The target is a penicillin-binding C-terminal domain-containing protein from Nitrospirota, and the sequence here may be just one domain of it.

Target sequence: MKKLFLTLTIILSMTGTVFAGPERVTLITEDEGAMKDAPPGLYDVGRVLNTGPEIKIISPEIADEYHPPVDINIVFEPTDDAKVDMSKFKVEYIKIMSLDITDRFLQYTTKDGIRIKNADFPRGKHKLKVTIGDDHGGITEEIFTVKLL

Starting binder, a 69-residue minibinder: SELEEIEREIVEEMRAILELFRRRRAAGLPPPKRISMPEPVRERFPGVYRPDDSPEEQERRMEEYLARQ

Structure prediction before any mutation:
Amino acid sequence: MKKLFLTLTIILSMTGTVFAGPERVTLITEDEGAMKDAPPGLYDVGRVLNTGPEIKIISPEIADEYHPPVDINIVFEPTDDAKVDMSKFKVEYIKIMSLDITDRFLQYTTKDGIRIKNADFPRGKHKLKVTIGDDHGGITEEIFTVKLL
Amino acid sequence: SELEEIEREIVEEMRAILELFRRRRAAGLPPPKRISMPEPVRERFPGVYRPDDSPEEQERRMEEYLARQ
């Protein structure tokens, strides 16, 4: 009885599913983070008036310092009867020459917003520009900065 | 001037980006990303930035621009 019970316990332990820890989502590579930064104010000059869906950055909150990984929660709120137009969705990594990194975000993005668990960034300060539109011709752009320690 | 310094930095960055893309292709990594140029300086780099270009077209235009330098 006791030997049979011990054998059964060992078998149950060995048949468990291997649990991998939560996967990190690499949004910015180290070689991309090392690209030359934009001078202050360079990308502020071309900004259009925001006439599209509101972009609300829920996390990471404004300008706080973070340890990776970071959760990203961004909400798109269209006005009135307008509907979010995902064909206008774009994310750019802001450097002296910016990179379009929209494809890294698409699987985490819907008409409701962007939701990424365990986003990974290299150390330092990173600026991203998020663009979204609606079916009434509205366009909204928001720049947010995340600092990683 | 400040604008002239930014223009020189952009030319240097074009070279660095093309080298990065070349290394990625040699390693079998994803295709080049579409780039953007800061709006204040786009007029100074005619034929480099076009809004409808594919990443491959943008890479070619940067190469052509640098070849004329």

The site on the target includes a short strand (S98, L99, D100), the loop residues flanking it (I96, M97, I101) and another loop region (M35, K36, P39, L42, Y43). Nearby helices add the charged D31, E32, D103 and R104. The binder meets this surface with its first helix and the loop that follows.

All structures here are computed, and every effect on binding is a judgment from how a prediction rates the interface, with nothing measured. Each variant makes one swap in the binder and is compared with the baseline, the best design up to that point.

## Variant 1: S36R

S36R is predicted to be damaging, and the starting design remains the baseline. Binder S36 sits in the loop and makes a backbone-to-backbone hydrogen bond with target S98. Arginine could keep that bond in principle, so its bulk or charge may be the problem, but the variant has no reliable modelled placement to check this against.

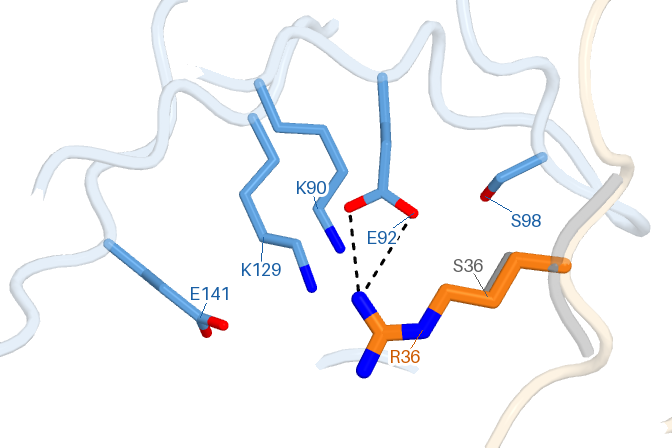
S36R near target K90, E92, S98, K129 and E141, with the old side chain gray, the new one orange and target residues blue. In every panel, a dashed line is a polar contact in that particular model; a bond that most other predictions lack is treated as absent in the text.

## Variant 2: L20A

With L20A, predicted binding is much weaker. Binder L20, in the first helix, rests against target D31, and with alanine the binder cannot be positioned with confidence. A lone methyl group probably leaves too little surface to support this part of the helix.

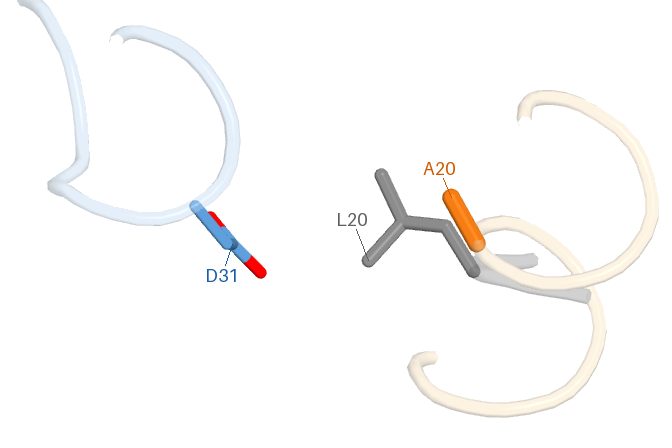
L20A laid onto the earlier design's pose, beside target D31.

## Variant 3: E13I

The calculation strongly disfavors E13I. Binder E13 lies along the first helix against target I96 and M97, which might seem to invite a hydrophobic replacement. Yet isoleucine yields no dependable binding arrangement. Glutamate's flexible chain and polar tip may fit here in a way that a stiff, branched side chain cannot.

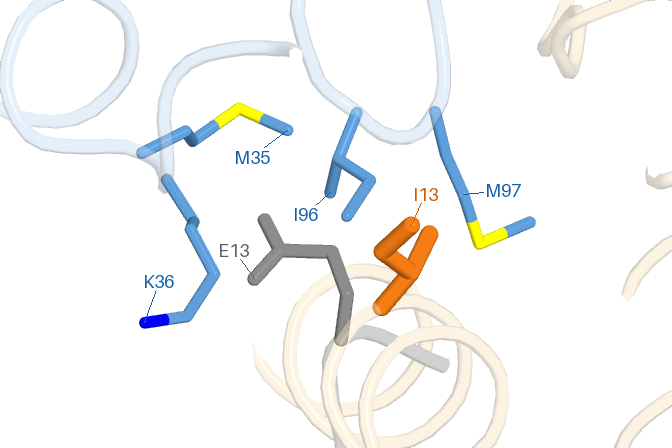
E13I laid onto the earlier design's pose, with target M35, K36, I96 and M97.

## Variant 4: I35M

I35M is predicted to be tolerated, and the baseline stays as it is. In the binder's loop, I35 contacts target M97, while the longer methionine also reaches S98 and L99. Meanwhile binder E13 trades target M97 for K36. The wider reach brings no net gain.

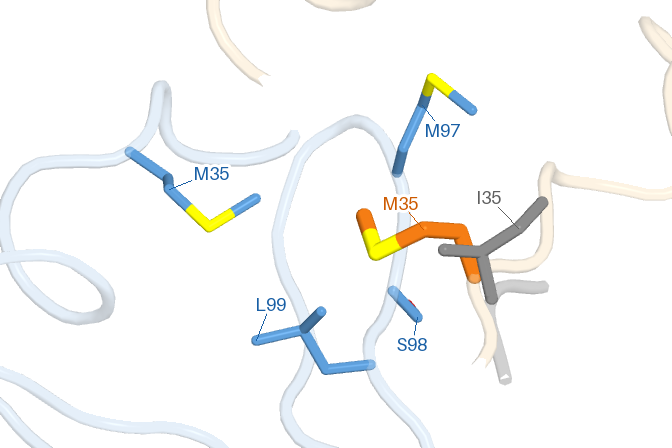
The binder's I35M swap, shown with target M35, M97, S98 and L99.

## Variant 5: I17R

I17R is predicted to be advantageous and becomes the baseline. Binder I17, in the first helix, touches target M35 and M97, and arginine keeps only the M97 contact. Elsewhere, binder K33 now leans on target R104, and binder M62, from the third helix, meets target M97.

Arginine can pack with its hydrocarbon stem while leaving its charge in water, which may suit this spot. It forms no salt bridge with the target, so the benefit could come from a small resettling of the binder.

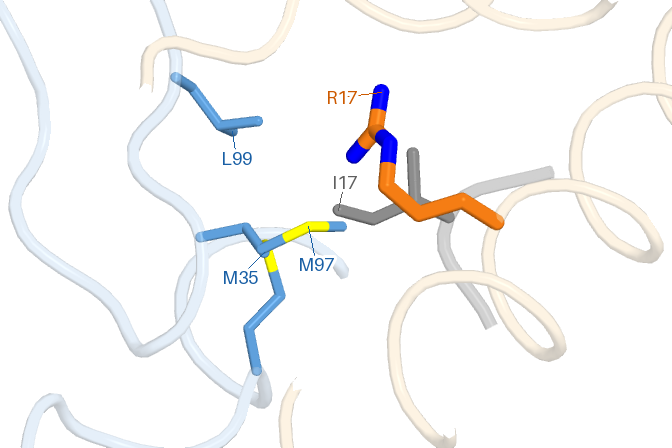
I17R with target M35, M97 and L99.

## Variant 6: R34Y

R34Y ranks about level with the baseline and is not kept. Binder R34, in the loop, has both a backbone hydrogen bond and a salt bridge with target D100. Tyrosine gives up the salt bridge, but lies against D100 and hydrogen-bonds to its backbone.

Binder R17 gains contact with target M35 and a hydrogen bond to the M97 backbone, while the binder loses its S36 bond to target E92 and its M62 contact with target M97. The salt bridge appears replaceable in this setting.

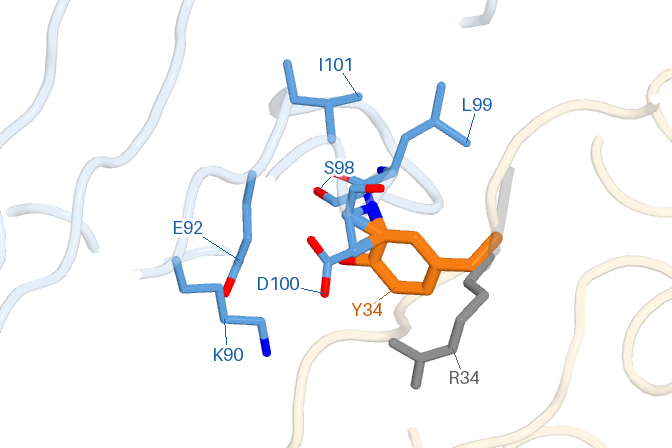
R34Y among target K90, E92, S98, L99, D100 and I101.

## Variant 7: I35V

The modelled interaction gets much stronger with I35V, so the baseline now carries I17R+I35V. Although valine is one carbon smaller than isoleucine, it keeps the contact with target M97 and adds L99.

The first helix shifts its contacts too. Binder E12 packs against target K36, binder E13 hydrogen-bonds to the K36 backbone, and binder L20 settles on target D31. Binder I10 and R17 ease off target M97, and binder K33 stops packing against target R104. Since methionine also reached L99 without benefit, valine's compactness is the likelier explanation: it may let the loop and helix seat better together.

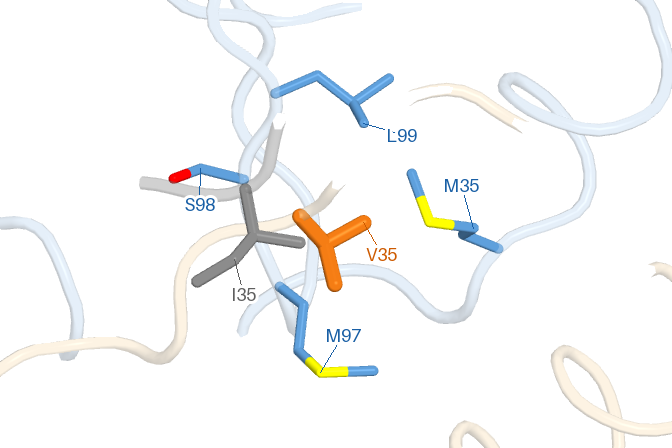
The binder's I35V swap, shown with target M35, M97, S98 and L99.

## Variant 8: R17K

R17K ranks far worse, despite keeping the positive charge. Binder R17 now only grazes target M97, and lysine makes no lasting contact with the target. Binder I10 and M14 move onto target M97 and binder K33 onto target R104, while binder E12 loses target K36.

So faint a direct contact hardly explains the size of the drop. Arginine's broad, flat head may help hold the binder in position in a way that lysine's cannot.

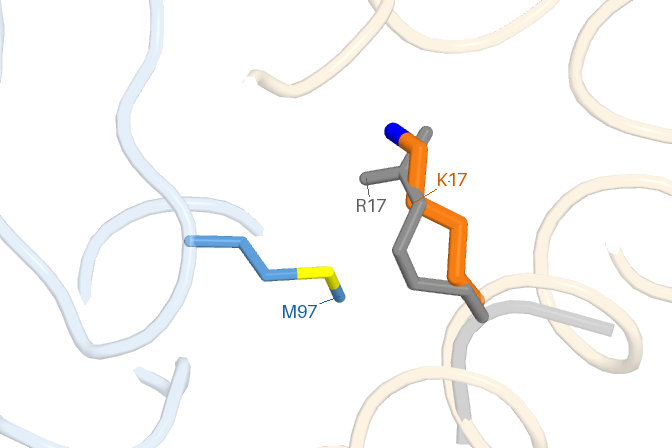
R17K beside target M97.

## Variant 9: K33P

K33P leaves predicted binding essentially unchanged and is not carried forward. Binder K33, in the loop, hydrogen-bonds to the backbone of target D100, rests on I101 and forms a salt bridge with D103, but also sits near the like charge of R104. Proline merely brushes this region.

Binder R34 regains its backbone bond and salt bridge with target D100, and binder S36 bonds to target E92, while binder E12 and E13 lose contacts with target K36 and M35. The new loop contacts and the relief of repulsion plausibly offset the losses.

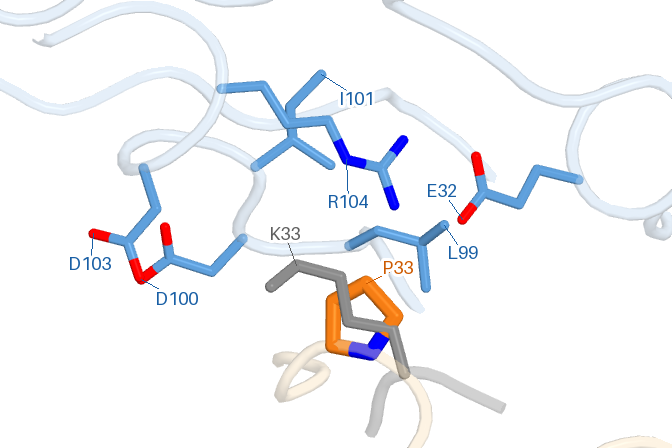
K33P with target E32, L99, D100, I101, D103 and R104.

## Variant 10: P38F

P38F is predicted to be severely damaging. Binder P38, in the loop, nestles against target L42, Y43 and M97, and with phenylalanine the model finds no convincing way to dock the binder. Both residues are nonpolar, so the likely trouble is the larger ring, the loss of proline's backbone rigidity, or both.

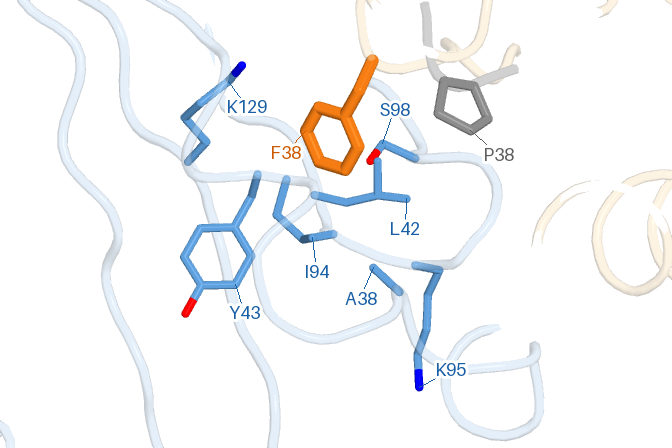
P38F near target A38, L42, Y43, I94, K95, S98 and K129.

## Variant 11: R34F

Predicted binding is far weaker with R34F. In this baseline, binder R34 only skims target S98 and L99, whereas phenylalanine packs against M97. Binder I10 and M14 also gain target M97, and binder R17 gains target M35. However, binder E12 loses its packing and salt bridge with target K36, and binder E13 loses target M35.

The extra hydrophobic contact seems to come at the cost of the helix's seating. Tyrosine's hydroxyl may be why it was tolerated, though that was on an earlier baseline.

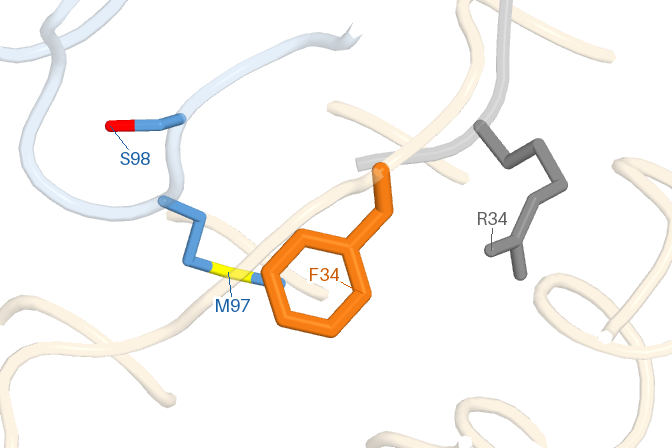
R34F with target M97 and S98.

## Variant 12: L20E

L20E is disfavored by the calculation. It replaces leucine's packing against target D31 with a negative charge beside that aspartate, where repulsion is the natural suspect. Binder E13 also loses its hydrogen bond to the target K36 backbone, and binder K33 comes off target I101.

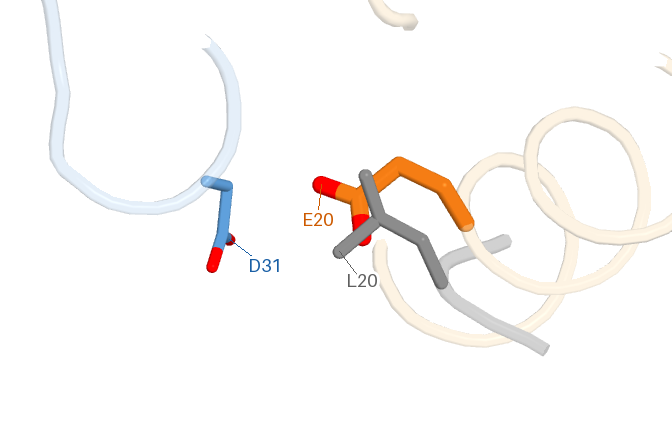
L20E next to target D31.

## Variant 13: R34L

R34L makes the modelled interaction much weaker. Like arginine, leucine hardly reaches target S98 and L99, and it adds only a glancing touch on D100, so its own contacts explain little. Binder I10 and M14 again move onto target M97 as binder E12 leaves target K36, and binder K33 switches from target I101 to L99. Taken with phenylalanine, this suggests that a wholly nonpolar residue here unsettles the binder.

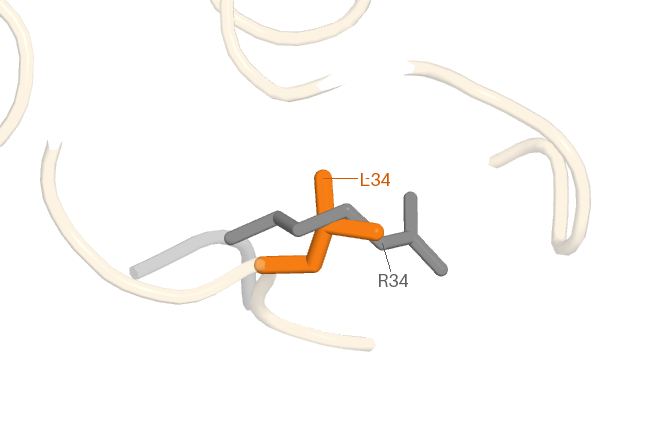
R34L, with no target residue close enough to be drawn.

## Variant 14: E13P

E13P ranks far below the baseline. Binder E13 by now contacts target M35, I96 and M97 and hydrogen-bonds to the K36 backbone. With proline, no trustworthy complex emerges. Proline lacks glutamate's reach and polar tip, and probably also distorts the helix.

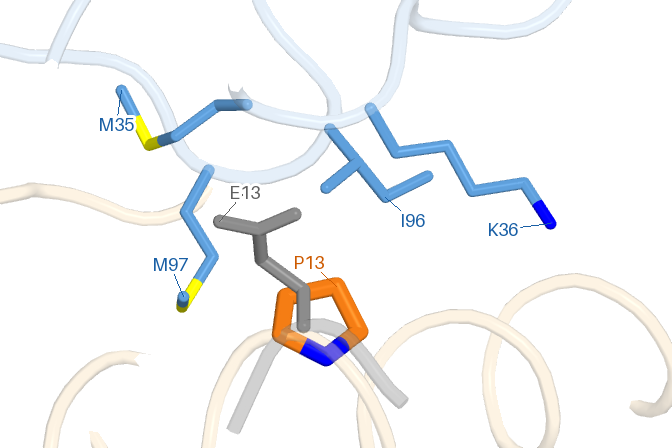
E13P with target M35, K36, I96 and M97.

## Variant 15: I10N

I10N is strongly disfavored in the prediction. Binder I10, in the first helix, makes a hydrophobic contact with target I96, and asparagine leaves the binder's placement uncertain. A polar amide is a poor partner for isoleucine and a weaker helix former, and either could contribute.

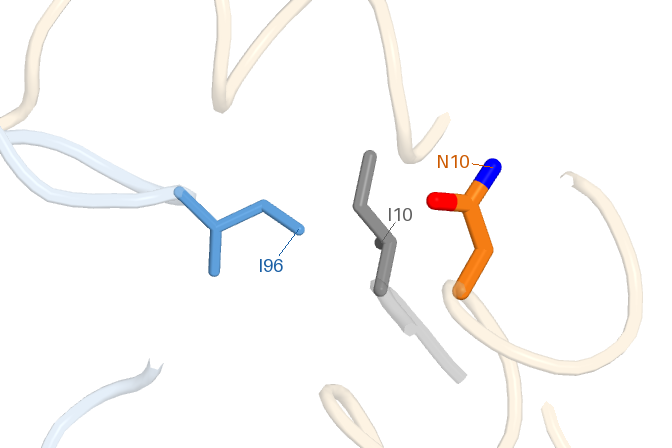
I10N laid onto the earlier design's pose, beside target I96.

## Variant 16: R34Q

The calculation treats R34Q as tolerated, and the baseline keeps its arginine. Glutamine makes the same faint contact with target S98 and L99. Binder M14 gains target M97, and binder K33 moves away from the like charge of target R104. Across the swaps at this position, a polar group appears to matter more than a positive charge.

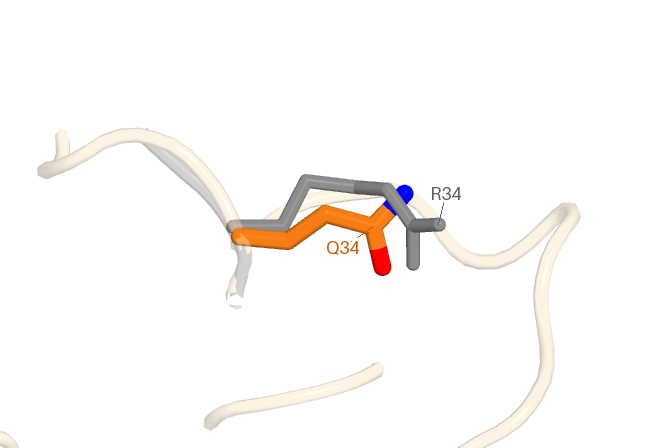
R34Q, with no target residue near enough to be shown.

## Variant 17: L20F

L20F is predicted to be highly damaging. Leucine's fit against target D31 is lost along with any well-defined placement of the binder. With alanine and glutamate also faring poorly, the position seems to call for a medium-sized nonpolar side chain.

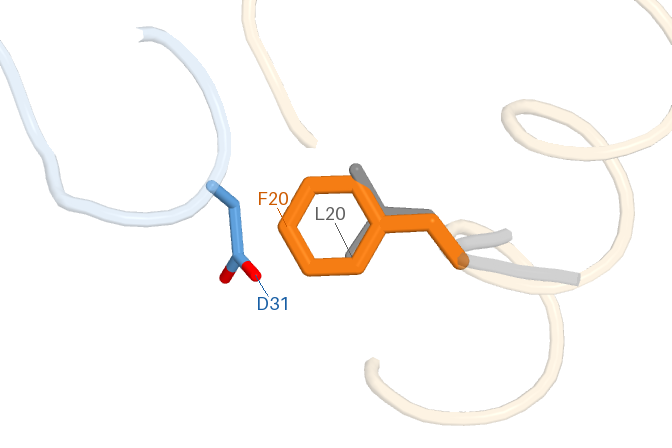
L20F beside target D31.

## Variant 18: E9W

With E9W, predicted binding is weaker. Binder E9, early in the first helix, lies against target K36 and I96, and tryptophan keeps both while adding P39. These contacts do not account for the decline, though losing a negative charge near target K36 may play a part.

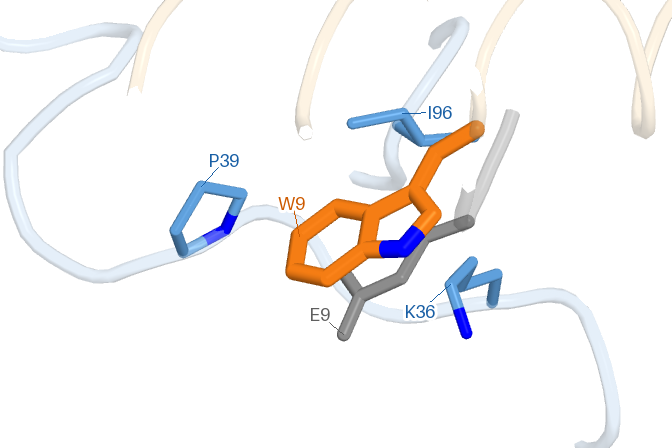
E9W with target K36, P39 and I96.

## The final design

The best design overall is I17R+I35V, which ranks far better than the start and has a confidently predicted interface.

Final sequence: SELEEIEREIVEEMRARLELFRRRRAAGLPPPKRVSMPEPVRERFPGVYRPDDSPEEQERRMEEYLARQ

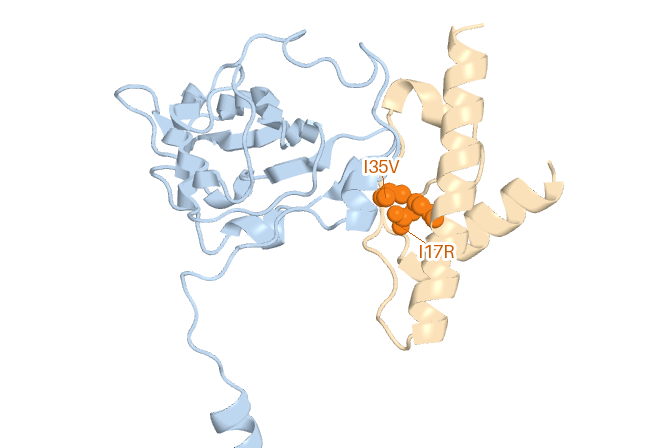
The whole final complex, with the target pale blue, the binder pale orange and the side chains that differ from the start as orange spheres.

## What this target wants from a binder

The predictions favor a binder that covers the target's hydrophobic I96, M97 and L99 with closely fitted side chains. On the binder, that means isoleucine at 10 against I96, a compact valine at 35 against M97 and L99, and proline at 38 against L42, Y43 and M97. Serine at 36 pairs its backbone with target S98.

Along the first helix, the predictions favor glutamates at 9 and 13 near target K36, leucine at 20 against target D31, and arginine at 17. Binder E12 and R23 add modelled salt bridges to target K36 and D31, though neither position was varied. In the loop, position 33 accepts lysine or proline, and position 34 does best with a side chain bearing a polar group.

The calculations argue against extra bulk at binder positions 9, 20, 36 and 38, alanine or an acid at 20, asparagine at 10, isoleucine or proline at 13, lysine at 17, and purely nonpolar residues at 34. Added contacts alone are a poor guide, because the largest predicted gain comes from making a side chain smaller.